Interviewer: What chemical problem does this site on an S-layer homology domain-containing protein from the Terrabacteria group pose?

The target sequence: QFTAPSTPSFSDVPTTHPFYKEIEWMKAQGITTGWSDGTFRPNAPVNRDAMAAFFYRYAGSPHVDLPVTSPFKDVPADSQFYREITWLASTGISTGWPDGTYRPVTPIARDAMAAFIYRYSEKVANLAGR

The starting minibinder: SEELEEEFEEFLEDFDEELRKNGYTLLEVFNQKIFQKIFKNPELRPYAMMFIMYMMELMYEEFNQ

Designer: The binder must cover a largely helical surface of aromatic and aliphatic side chains while accommodating the arginines and lysine among them. Every structure and binding effect here is a computer prediction, not a measurement.

Interviewer: Take the binder's D to Y at position 16, with E to H at 62.

Designer: Computed binding goes down. Y16, in helix 1, gains contact with target A128. H62, in helix 4, still lies against target F116 but lacks the glutamate's salt bridge to R119. That loss may matter, though the mutations aren't separated.

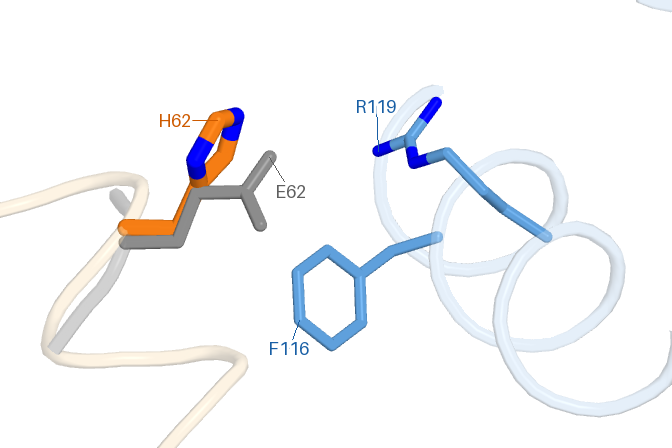
E to H at 62 beside target F116 and R119, with the old side chain gray, the new orange and the target blue. In every panel, a dashed line is a polar contact in that particular model; the text goes by what most predictions agree on, which may be fewer bonds.

Interviewer: What about D to W at 16, with Y to I at 60?

Designer: The mutant ranks far lower, with no reliable placement. D16 has no steady partner, whereas Y60 in helix 4 hydrogen-bonds to the target's backbone and touches its R48, M51, T106 and I108. Either mutation could be responsible.

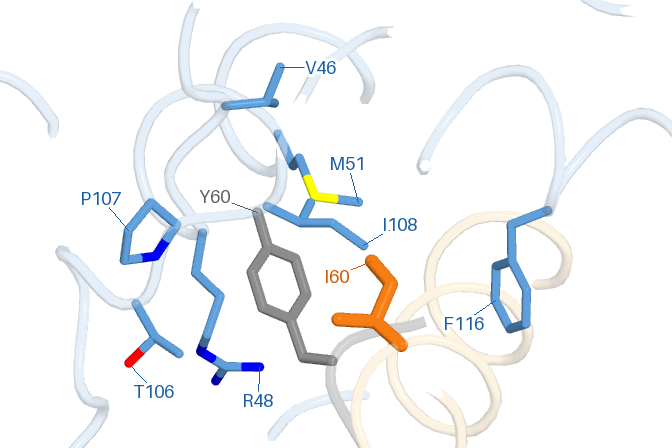
Y to I at 60, near target R48, M51 and I108.

Interviewer: And Y to D at 60 alone?

Designer: Computed binding is about unchanged, so the start remains the running best. Aspartate gives up the tyrosine's packing and hydrogen bonds but forms a salt bridge with target R48. New salt bridges from helix 1 may also compensate.

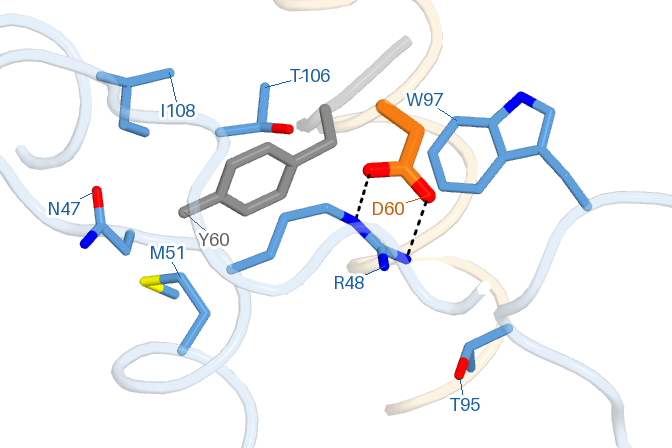
Y to D at 60, near target R48 and T106.

Interviewer: M to Y at 55, with E to A at 62?

Designer: The predicted effect is strongly negative, and the binding arrangement becomes uncertain. Binder M55 nestles against target F116, I117 and Y120, where a rigid ring might not fit. Alanine also cannot pair with target R119, so the cause is unresolved.

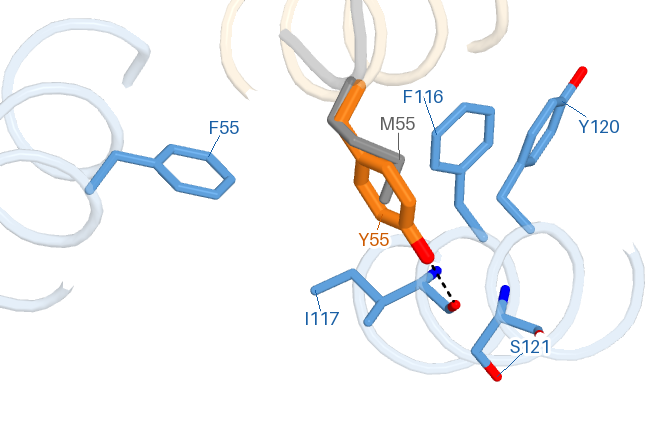
M to Y at 55, near target F116, I117 and Y120.

Interviewer: How does F to L at 30 fare?

Designer: It is a much poorer predicted binder. From helix 2, F30 spans target W25, I117, S121 and V124. Leucine keeps S121 and V124 and makes a backbone hydrogen bond to Y58, but no longer reaches W25 or I117. Hydrophobicity without the ring's reach seems insufficient.

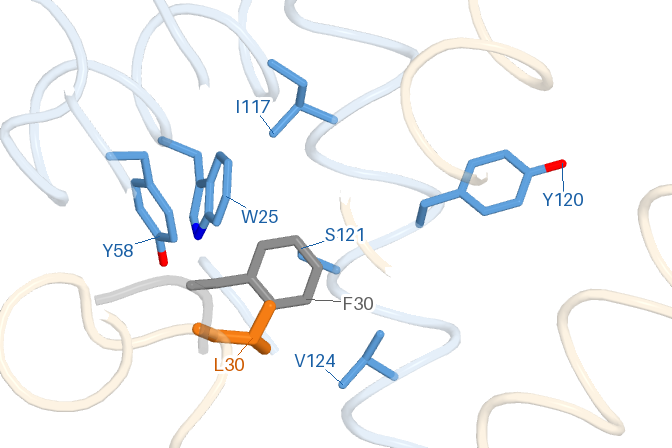
F to L at 30, near target W25, I117 and V124.

Interviewer: L to R at 26, in the same helix?

Designer: Computed binding falls sharply. Arginine retains leucine's contact with target V124 and adds hydrogen bonds to the nearby backbone, while binder Q36 loses its own to target Y58. Perhaps the new bonds don't repay the cost of stripping water from a charge.

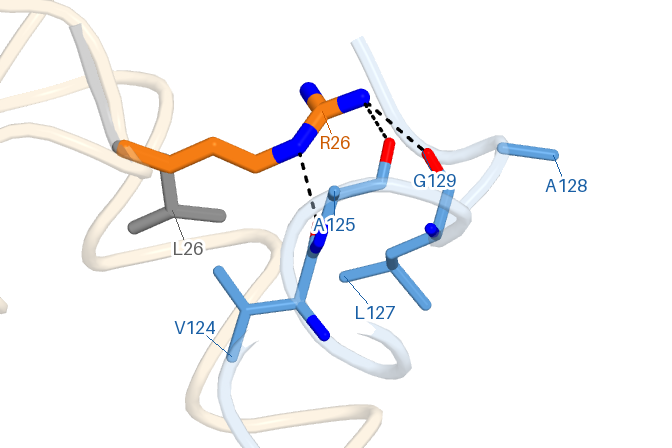
L to R at 26, near target V124, A125 and L127.

Interviewer: I to P at 52, with L to F at 58?

Designer: This ranks far lower and yields no dependable complex. Binder I52 normally rests on target F55, and binder L58 on target F116 and Y120. Proline lacks the backbone NH that helix 4 needs, a plausible cause, though the bulkier phenylalanine may contribute.

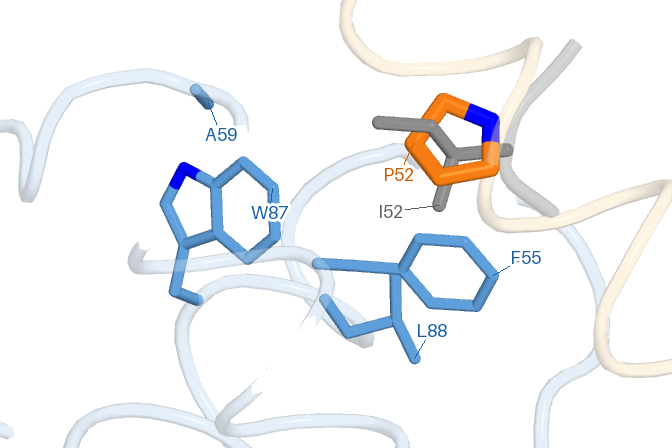
I to P at 52, near target F55 and W87.

Interviewer: F to Q at 39, with Y to P at 60?

Designer: The predicted effect is severely negative, leaving the binder's position unclear. Glutamine puts a polar group where F39, in helix 3, covers target A59, P62 and W87. Proline could meanwhile distort the end of helix 4.

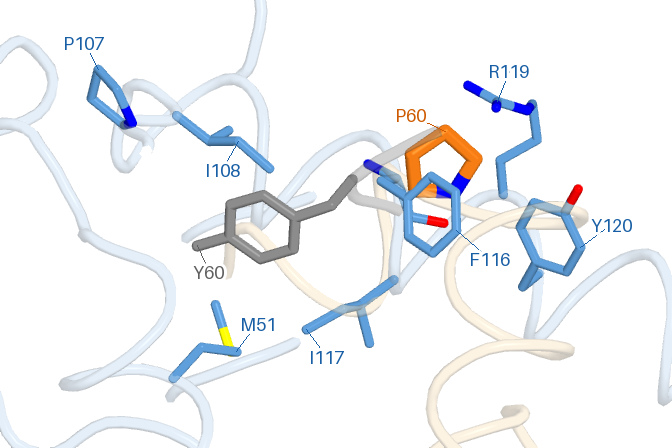
Y to P at 60, overlaid on the earlier design's pose, near target M51, I108 and F116.

Interviewer: F to L at 30 again, with M to L at 49?

Designer: It is a far poorer predicted binder, without a trustworthy placement. Shrinking F30 is already costly alone, so we learn little about replacing M49, which lies against target W87 and T91.

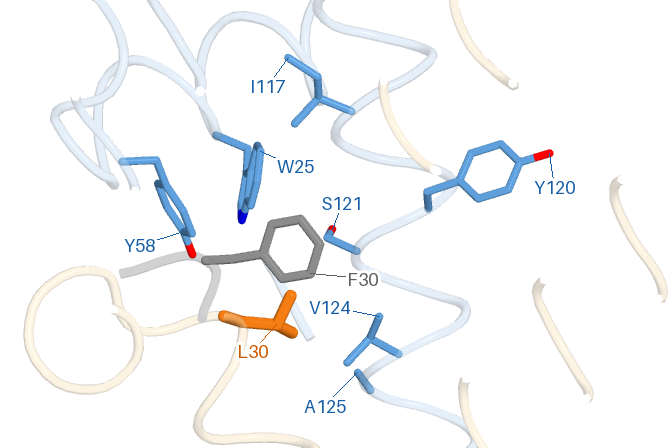
F to L at 30, near target W25, S121 and V124.

Interviewer: Q to F at 32?

Designer: Computed binding drops steeply. Glutamine, in helix 3, touches target Y58; phenylalanine adds G30, I31 and R57, plus a backbone hydrogen bond with Q29. But binder F35 and Q36 lose target A59, and Q36 its hydrogen bond to Y58. The ring may gain contact by displacing its neighbours.

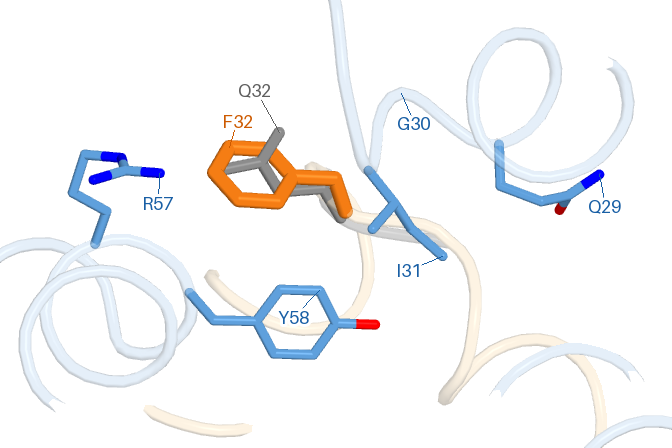
Q to F at 32, near target Q29, I31, R57 and Y58.

Interviewer: M to G at 53?

Designer: The predicted effect is positive, and this becomes the running best. Methionine packs against target L88, I93 and T95, while glycine only grazes that region. Yet binder M49 now reaches target S90, binder Y54 target I93, and binder M55 target F55. Removing bulk may let helix 4 settle better, despite glycine's usual cost to a helix.

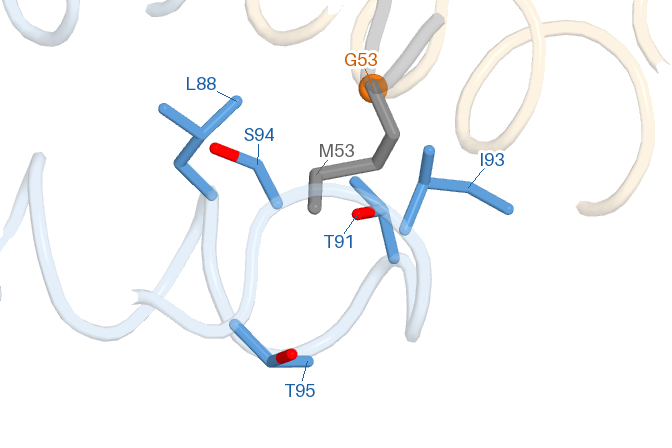
M to G at 53, near target L88, I93 and T95.

Interviewer: On that background, E to Y at 5, with M to E at 59?

Designer: The mutant ranks much lower. Y5 still touches target Y120 and K123, but without the glutamate's hydrogen bond and salt bridge. Binder M59 sits among target M51, I108, M113, F116 and I117; glutamate keeps only I108 and F116. A charge in that oily pocket is my main suspect, though it isn't isolated.

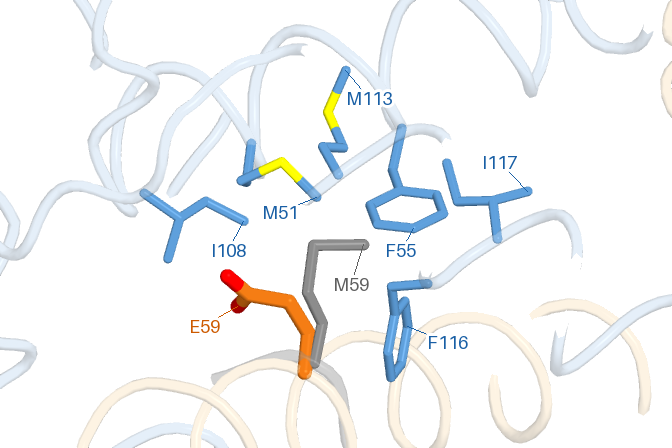
M to E at 59, near target M51, I108 and F116.

Interviewer: E to L at 13, with F to M at 30?

Designer: Computed binding goes down substantially. Either residue at 13 merely brushes target L127. M30 holds target W25 and S121 but loses I117 and V124. That echoes the incomplete coverage by leucine, although both mutations could contribute.

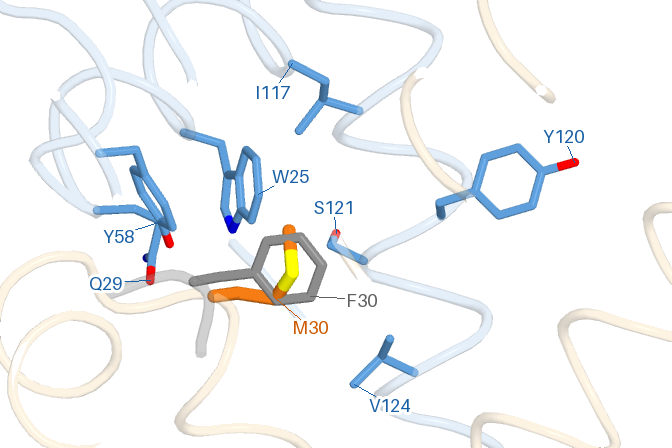
F to M at 30, near target W25, I117 and V124.

Interviewer: E to D at 5?

Designer: It ranks about level and isn't retained. The shorter acid keeps the hydrogen bond to target Y120 but loses the packing there and the K123 salt bridge, suggesting those are dispensable.

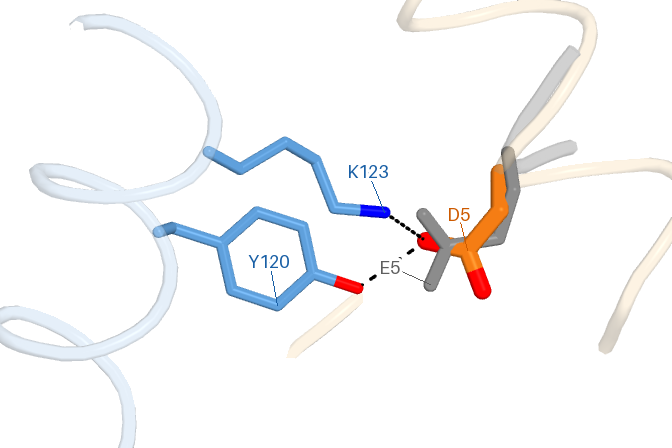
E to D at 5, beside target Y120 and K123.

Interviewer: F to M at 39, with Y to R at 60?

Designer: This is a better predicted binder, and both mutations join G53 in the running best. M39 keeps target A59 and P62 but releases W87. Y60 by now touches target R48, W97 and T106; arginine exchanges T106 for G96. Binder M59 gains target F55, while binder E57 loses its R48 salt bridge. Arginine can stack against tryptophan, which might help, but neither mutation can be credited individually.

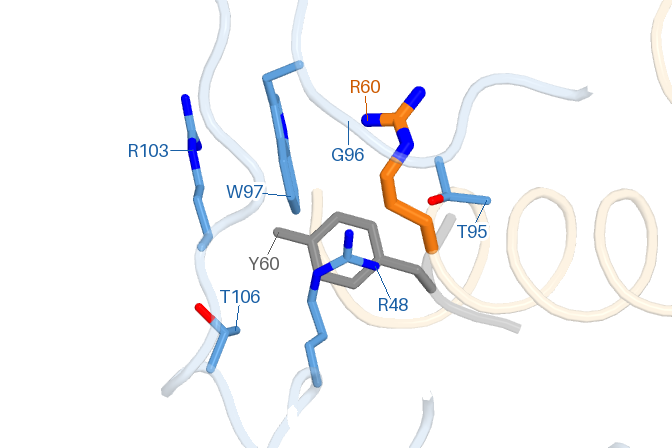
Y to R at 60, near target R48, G96 and W97.

Interviewer: E to Q at 57, with R to E at 60?

Designer: The predicted effect is heavily negative. Q57 touches target I93 as before. E60 forms a salt bridge with target R48 but leaves G96 and W97. Since aspartate is tolerated on the starting design, negative charge alone is an unlikely explanation. Losing the loop contact may matter, as may Q57.

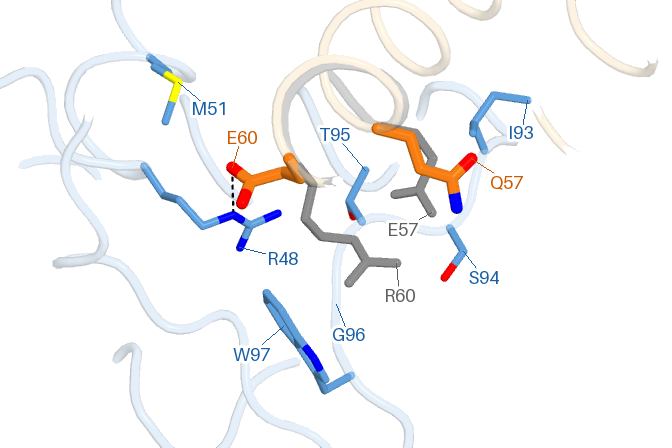
R to E at 60 and E to Q at 57, near target R48, I93 and W97.

Interviewer: L to K at 27?

Designer: Computed binding hardly moves, and leucine stays. It packs on target V124 and A125, whereas lysine just skims A128. This helix 2 contact apparently contributes little.

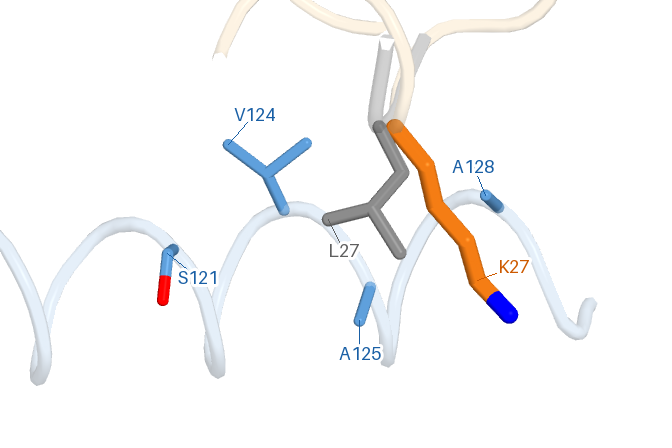
L to K at 27, near target V124, A125 and A128.

Interviewer: Which design comes out on top?

Designer: The one with M to G at 53, F to M at 39 and Y to R at 60. It is a far better predicted binder than the start, with a confidently modelled interface.

Its sequence: SEELEEEFEEFLEDFDEELRKNGYTLLEVFNQKIFQKIMKNPELRPYAMMFIGYMMELMREEFNQ

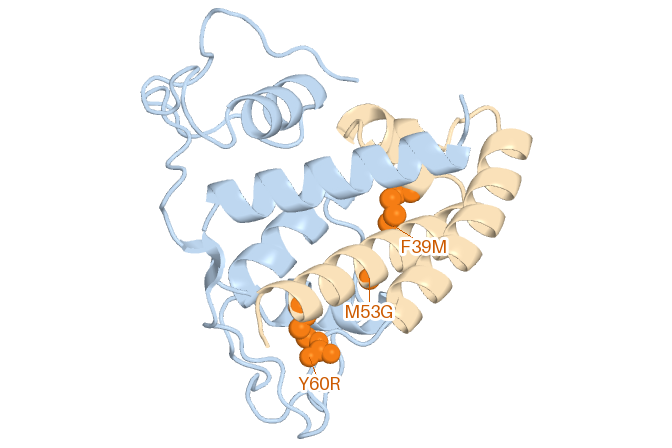
The final complex, with the target pale blue, the binder pale orange and changed side chains as orange spheres.

Interviewer: So what does this target want?

Designer: The predictions favor a broad hydrophobic face. Binder F30 covers target W25, I117 and V124, with L26 beside it. Binder I52, M55, M56, L58, M59 and F63 cover the patch around target M51, F55, I108, F116 and Y120, and E62 pairs with target R119, though their individual importance is untested. Glycine is preferred to methionine at binder 53, and M39 with R60 is favored as a pair. Positions 5 and 27 tolerate aspartate and lysine respectively.

The predictions argue against losing the ring at 30, arginine at 26 and phenylalanine at 32. Less conclusively, they disfavor charge at 59, proline in helix 4, and Q57 with E60. Extra contacts at one position can come at the expense of the fit elsewhere.